# Worked problems in binder design against Moraxella molybdenum cofactor guanylyltransferase

The target is molybdenum cofactor guanylyltransferase from Moraxella, and the starting binder is a minibinder of 86 residues.

Target sequence: MNLCAVLILAGGESTRMGQPKAQLALPNKSTVLDFHIACAKKLNLPIFLADNGKNCVHNPLITPLKDYLPCNDSGKGAGPLSGIAAGLQAVESEGYVLTVSCDHLLAIDKIADILKFTSAQVGYLYAKKDCPLLGVYHTSILPILLDFLAQGGRSVMQFLDLVDRQTFDLNDDLHSLTNFNTPSEFALALENFYD

Starting binder sequence: MLTVRLIPPAGDERFERAMERVLQLYLRANGADAEVTVRRAEAPSPDGRSLVDVIEGTADFSPAEEREFVEGFSPFPFSYEREDAQ

Modelled complex:
Amino acid sequence: MNLCAVLILAGGESTRMGQPKAQLALPNKSTVLDFHIACAKKLNLPIFLADNGKNCVHNPLITPLKDYLPCNDSGKGAGPLSGIAAGLQAVESEGYVLTVSCDHLLAIDKIADILKFTSAQVGYLYAKKDCPLLGVYHTSILPILLDFLAQGGRSVMQFLDLVDRQTFDLNDDLHSLTNFNTPSEFALALENFYD
Amino acid sequence: MLTVRLIPPAGDERFERAMERVLQLYLRANGADAEVTVRRAEAPSPDGRSLVDVIEGTADFSPAEEREFVEGFSPFPFSYEREDAQ
């Protein structure tokens, strides 16, 4: 698999958490975003950040991206597909972009190792449910993605119905590291992470 | 001495246990030499009308460490009190 870049998606909604998931502090005072950046550096690839223009990270190894679609009049982003489109446009060569959302504590380099066997246009993790924002997206999907967005499409799973896709089961003992949306779920992720 | 209280979600021991262990992790990371205890307890509800079950952590932090914890601890809603001498 030709992996061209890492894209960190840090602009997601966090209403149930009461604050952005990317900015949640870990016991060592670093943030969830800091953890993902540190893991992504191990891959020695370009690292892009889509954070709805917040530009909260000033690291020379991180390239902030403007989302493909603008925020609406109330400042709400257009969703994760807008960030993925920006990441695919930013890559100059044909290959895969590894996407990671900030609702997990699974190391990005471990995710890359699992997904390296992807032969479809999109490969992503399954952990009790589809985790499409923990995936690899091939540059070949970009025309289909841009058409989907242009027609008002926003749902990641609906978009994935239009492309060749593959899932990879995450081991059961790692499931609590993923998909946290509440403080209690974050506590379970931390318990697993520090075991 | 800093006392921190969390109200766990009702009815799920797995989340309650995780919150207890995680509070201990945050307290220990904030002051490596501090004596830390975490236990189940009861405390007045926010409106003061009842007692609720809480997860209660205590740590013998310095004043600087107390400020660092209170200002930096963000993943859970919490209340706190200081039990220093006057």

All structures and binding outcomes described here are computational inferences, not laboratory observations.

## Variant 1: glutamine in place of Arg14

Arg14 lies on the binder's first helix. What happens when glutamine replaces it, removing the positive charge but keeping a fairly long polar side chain?

Result: The substitution is predicted to be neutral, and the starting design remains the running best. Arg14 rests against the target's Leu188, and Gln14 does the same. Since the arginine makes no salt bridge in the model, its charge probably contributes little here.

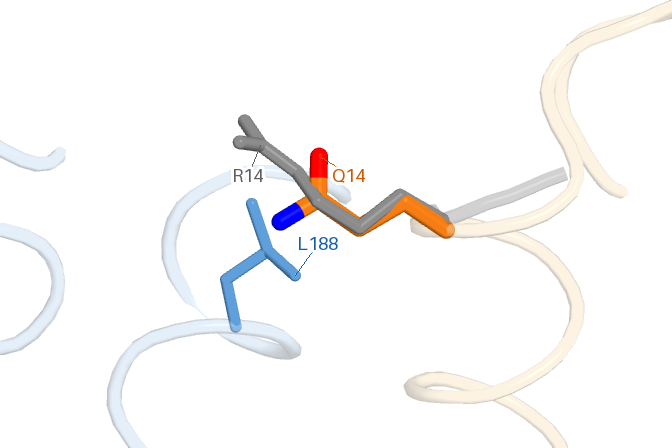
Glutamine in place of Arg14, with the old side chain in gray, the new one in orange and the target's Leu188 in blue. Only one of the repeated predictions is pictured each time, with dashes for its possible hydrogen bonds; the text counts only contacts that most of the models share.

## Variant 2: asparagine in place of Tyr26

Tyr26 is further along the same helix. Can a small, polar asparagine do its work?

Result: No; a large predicted loss follows, and Tyr26 stays. In the running best, its side chain hydrogen-bonds to the backbone of the target's Ala25 and lies against Ala25, Leu26, Pro27 and Leu190. The variant gives no reliable model of the complex, so its contacts cannot be read. A likely reason is that asparagine, though polar, lacks the large aromatic ring that covers this mostly nonpolar patch.

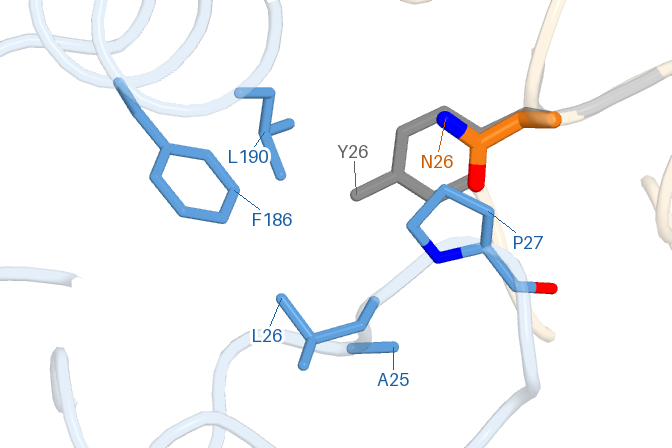
Asparagine in place of Tyr26, laid onto the earlier design's pose, with the target's Ala25, Leu26, Pro27, Phe186 and Leu190.

## Variant 3: alanine in place of Ser74

Ser74 belongs to a binder loop. What does losing its hydroxyl group do?

Result: The substitution is predicted to be beneficial, and Ala74 is carried forward in the new running best. Ser74 had hydrogen-bonded to the target's Gln19 through its backbone, not its side chain; Ala74 makes only slight contact there. Elsewhere, Pro9 now meets the target's Ser184, Pro75 reaches Leu24 and Phe76 reaches Phe186, while Arg21 loses its contact and salt bridge with Glu191. The serine hydroxyl was probably dispensable, but these mixed changes do not fully explain the gain.

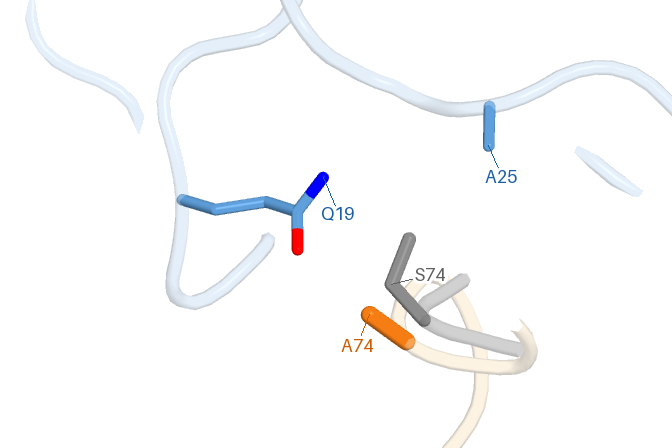
Alanine in place of Ser74, with the target's Gln19 and Ala25.

## Variant 4: leucine in place of Phe76

Phe76 is in the same loop as Ala74. Is leucine, also hydrophobic but smaller and not aromatic, an adequate replacement?

Result: It is predicted to be severely damaging, so Phe76 stays. The phenylalanine touches the target's Pro183, Phe186, Ala187 and Leu190. With Leu76 the complex cannot be modelled reliably, leaving no new contacts to compare. The inference is that hydrophobicity alone is not enough, and that the size or aromaticity of phenylalanine matters.

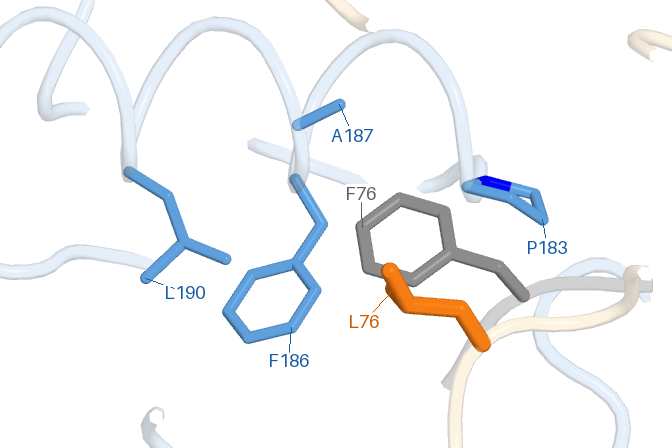
Leucine in place of Phe76, with the target's Pro183, Phe186, Ala187 and Leu190.

## Variant 5: phenylalanine in place of Pro75

Pro75 sits between Ala74 and Phe76. Does a large aromatic side chain improve on the compact proline?

Result: The effect is predicted to be neutral, and Pro75 is kept. Proline contacts the target's Leu24 and Phe186. Phe75 keeps both and adds Ser14, Met17, Thr182 and Pro183, but Pro9 loses Ser184 and Phe76 loses Leu190. The losses may offset the added contact, which would explain why a larger surface brings no predicted advantage.

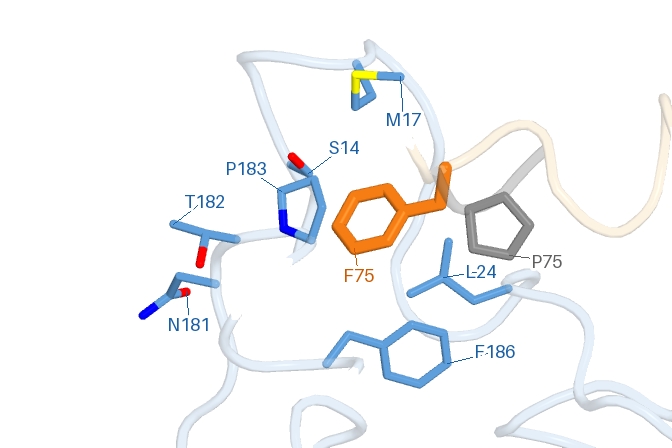
Phenylalanine in place of Pro75, with target residues including Met17, Leu24, Pro183 and Phe186.

## Variant 6: serine in place of Tyr26

Serine keeps a hydroxyl group at position 26 but has no ring. Is the hydroxyl enough?

Result: Far from it: the variant is predicted to bind much more weakly, and Tyr26 remains. What stands to be lost is the hydrogen bond to the backbone of the target's Ala25 and the contacts with Ala25, Leu26, Pro27 and Leu190. Again no dependable complex emerges. As with asparagine, the missing aromatic bulk is the likeliest cause.

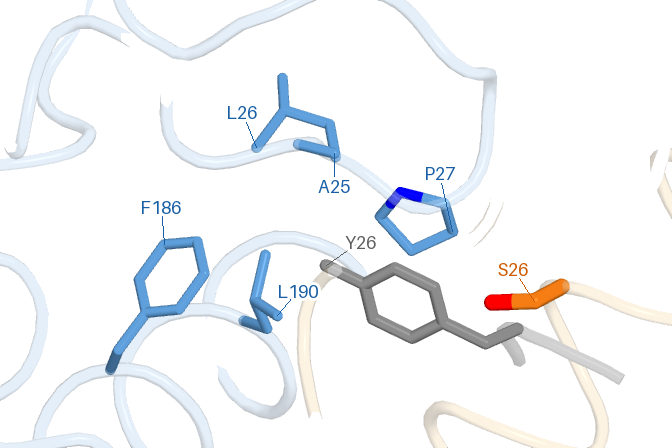
Serine in place of Tyr26, laid onto the earlier design's pose, with the target's Ala25, Leu26, Pro27, Phe186 and Leu190.

## Variant 7: alanine in place of Pro9

Pro9 lies in a loop near the start of the binder. Will the smaller alanine serve as well?

Result: The substitution is predicted to weaken binding, so Pro9 stays. Proline touches the target's Ser184, whereas Ala9 hardly reaches it. The binder's Met19 gains contact with Ala187, but Arg17 loses a salt bridge with Glu191. Alanine's smaller size plausibly accounts for the lost contact at Ser184, though the share of each change in the outcome is unclear.

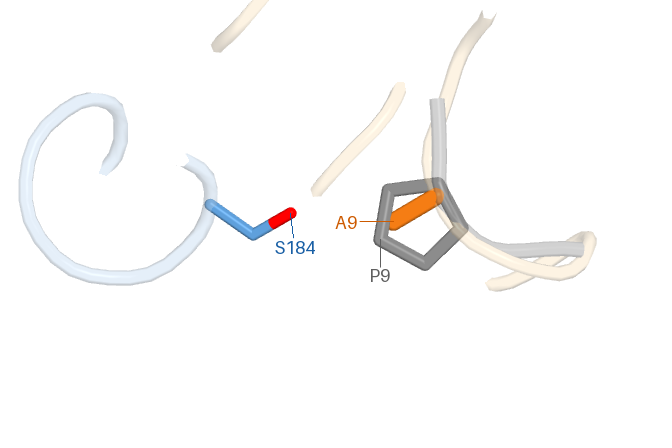
Alanine in place of Pro9, with the target's Ser184.

## Variant 8: isoleucine in place of Phe15

Phe15 is on the first helix. Must this position be aromatic, or will a branched aliphatic side chain do?

Result: Isoleucine is predicted to be tolerated, without improving on the running best, which keeps Phe15. Both side chains meet the target's Ser184 and Leu188, but isoleucine gives up Glu185. Pro9's contact with Ser184 and Arg17's salt bridge with Glu191 also disappear. The hydrophobic contact that isoleucine retains may be sufficient at this position.

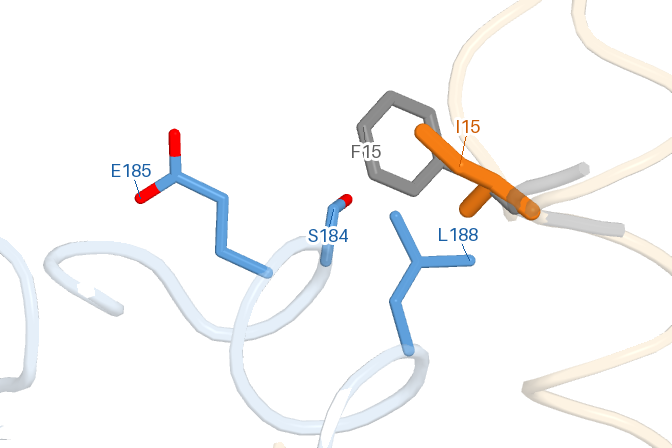
Isoleucine in place of Phe15, with the target's Ser184, Glu185 and Leu188.

## Variant 9: alanine in place of Val22

Val22 is in the middle of the helix's target-facing side. What does trimming it to alanine cost?

Result: A predicted loss, and Val22 is retained. Valine fits against the target's Ala187 and Leu190, while Ala22 makes only marginal contact with either. Alanine offers less hydrophobic surface, a probable reason for the weaker prediction. The binder also adopts a different pose, so the effect may not be purely local.

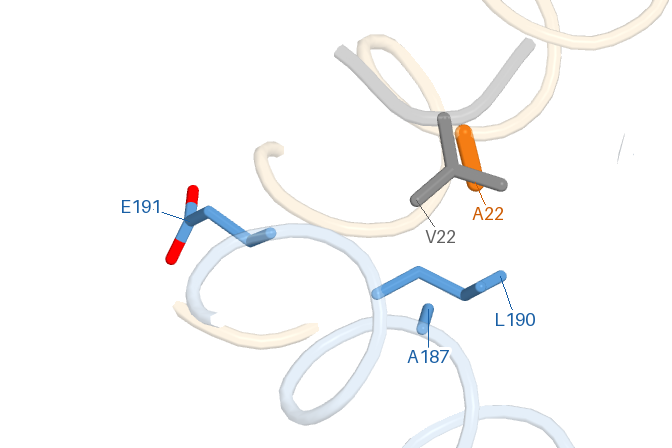
Alanine in place of Val22, with the target's Ala187, Leu190 and Glu191.

## Variant 10: arginine in place of Pro75

Position 75 has already been tested with phenylalanine. How does it take a long, positively charged side chain?

Result: Badly: the substitution is predicted to be strongly deleterious, and Pro75 stays. Proline's contacts with the target's Leu24 and Phe186 give way to a backbone hydrogen bond from Arg75 to Gln19. Nearby, Phe76 loses Pro183 and Ala187, and the binder's Phe78 takes up both instead. Charge is probably a poor match for the nonpolar surroundings that proline and phenylalanine can both occupy.

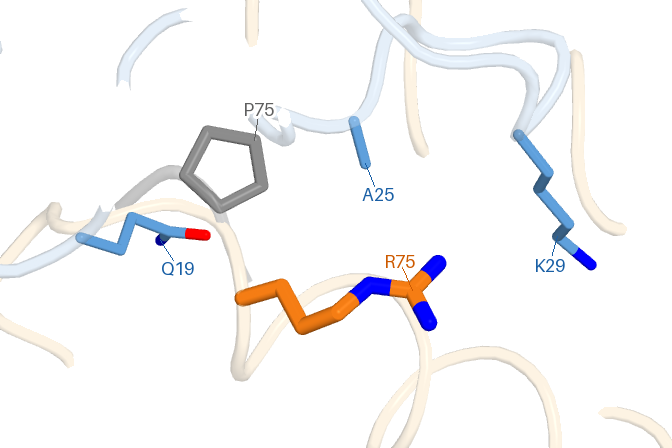
Arginine in place of Pro75, with the old binder laid onto the new pose and the target's Gln19, Ala25 and Lys29.

## Variant 11: tyrosine in place of Met19

Met19 is on the first helix. What if a larger side chain, with a ring and a hydroxyl, takes its place?

Result: Tyrosine is predicted to be advantageous, and Tyr19 joins Ala74 in the new running best. Methionine only grazes the target's Ser184 and Ala187; Tyr19 makes fuller contact with both. Arg21 also regains contact with Glu191. The larger side chain probably helps fill this site, though the contacts do not show whether the hydroxyl contributes.

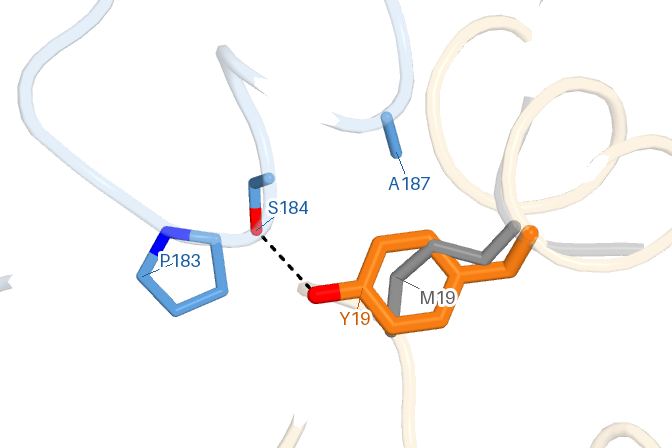
Tyrosine in place of Met19, with the target's Pro183, Ser184 and Ala187.

## Variant 12: glutamine in place of Glu68

Glu68 is on the binder's second helix. Does removing its negative charge matter?

Result: The predicted effect is neutral, and Glu68 stays in the running best. Glutamate forms a salt bridge with the target's Lys29. Uncharged Gln68 cannot, but it still lies against the lysine. That remaining contact may be enough, with the salt bridge adding little.

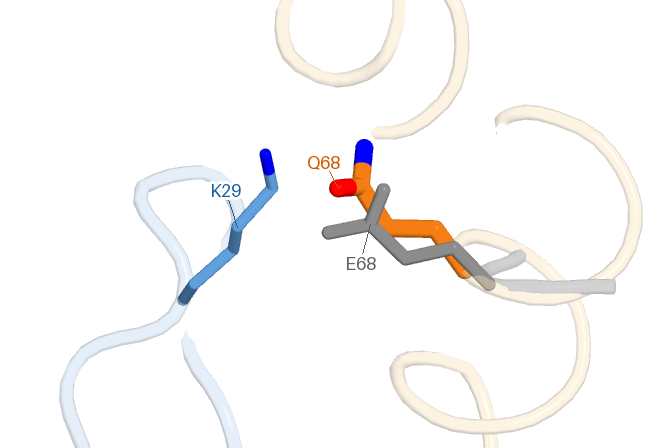
Glutamine in place of Glu68, with the target's Lys29.

## Variant 13: phenylalanine in place of Tyr19

This substitution keeps the ring of Tyr19 and removes only its hydroxyl. Is the ring alone sufficient?

Result: It is predicted to bind far more weakly, so Tyr19 stays. Oddly, Phe19 still touches the same target residues, Ser184 and Ala187. The listed change is elsewhere, where Ala74 loses a backbone hydrogen bond to Gln19. The hydroxyl's polarity seems to matter, but the contacts do not show how.

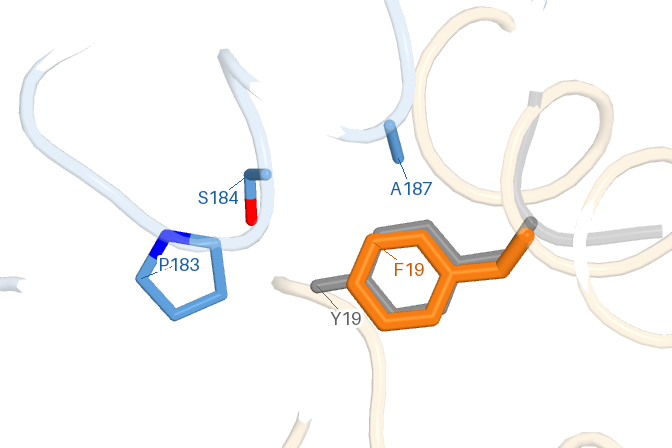
Phenylalanine in place of Tyr19, with the target's Pro183, Ser184 and Ala187.

## Variant 14: serine in place of Gly72

Gly72 is near the end of the second helix. Can it accept a small polar side chain?

Result: Yes, serine is predicted to be tolerated, but it brings no gain and Gly72 is kept. Either residue makes only slight contact with the target's Ala25. Glu68 loses its packing against Lys29, and Ala74 its backbone hydrogen bond to Gln19. Because the prediction holds steady, neither of these contacts appears decisive by itself.

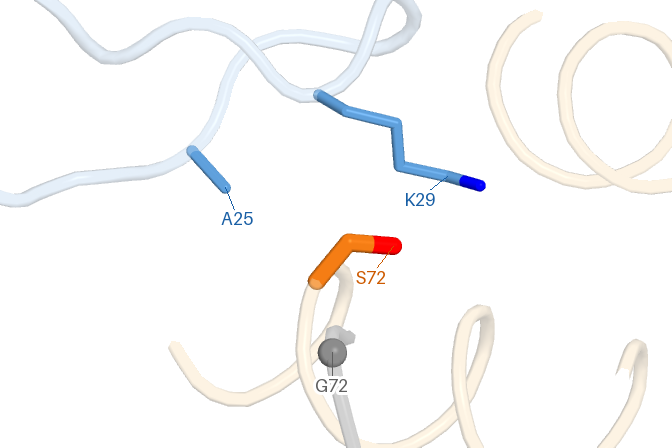
Serine in place of Gly72, with the target's Ala25 and Lys29.

## Variant 15: lysine in place of Leu25

Leu25 neighbors Tyr26 on the first helix. Can a charged lysine replace this hydrophobic side chain?

Result: A large predicted loss follows, and Leu25 stays. Both side chains contact the target's Tyr194. Arg21 even gains a salt bridge with Glu191, while Ala74 loses its backbone hydrogen bond to Gln19. The positive charge is probably ill suited to a place held by leucine, although the contacts alone do not account for so large a drop.

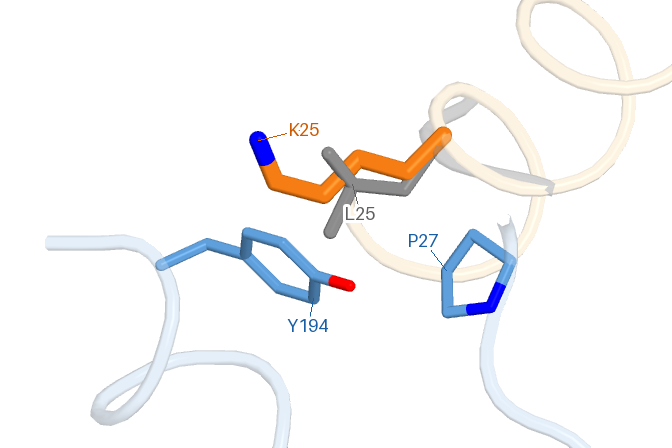
Lysine in place of Leu25, with the target's Pro27 and Tyr194.

## The overall best design

The overall best carries two substitutions, alanine in place of Ser74 and tyrosine in place of Met19. It is predicted to bind far more tightly than the starting design.

Final binder sequence: MLTVRLIPPAGDERFERAYERVLQLYLRANGADAEVTVRRAEAPSPDGRSLVDVIEGTADFSPAEEREFVEGFAPFPFSYEREDAQ

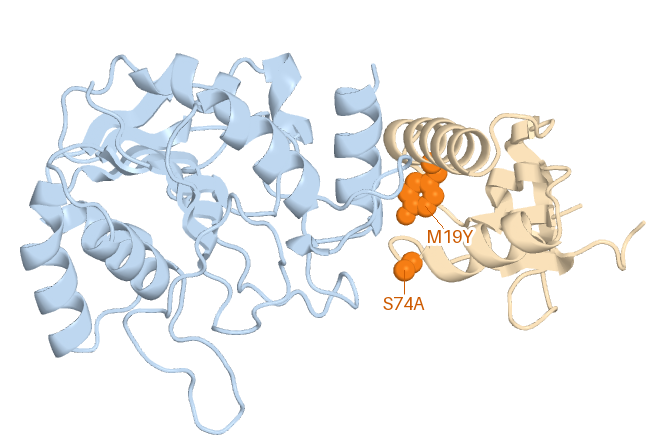
The whole final complex, with the target in pale blue, the binder in pale orange and the side chains that differ from the start as orange spheres.

## What this target wants from a binder

The predictions favor a hydrophobic first helix and loop set against the target's Pro183 to Tyr194 helical region and its Ala25 to Pro27 loop. Binder position 26 calls for tyrosine, since neither small polar replacement holds up. Position 76 needs phenylalanine rather than leucine. Position 22 prefers valine to alanine, and position 25 favors leucine over lysine.

Position 19 is subtler: tyrosine surpasses both methionine and phenylalanine, so size and a hydroxyl both seem useful, for reasons the contacts leave open. Position 9 favors proline over alanine, and position 74 alanine over serine. Position 75 accepts proline or phenylalanine but not arginine, and position 15 accepts phenylalanine or isoleucine.

Charge at positions 14 and 68 appears dispensable, as glutamine is tolerated at each. The main things to avoid are positive charge at positions 25 and 75, and lost bulk at positions 22, 26 and 76. More contacts do not guarantee a better prediction, as phenylalanine at position 75 shows.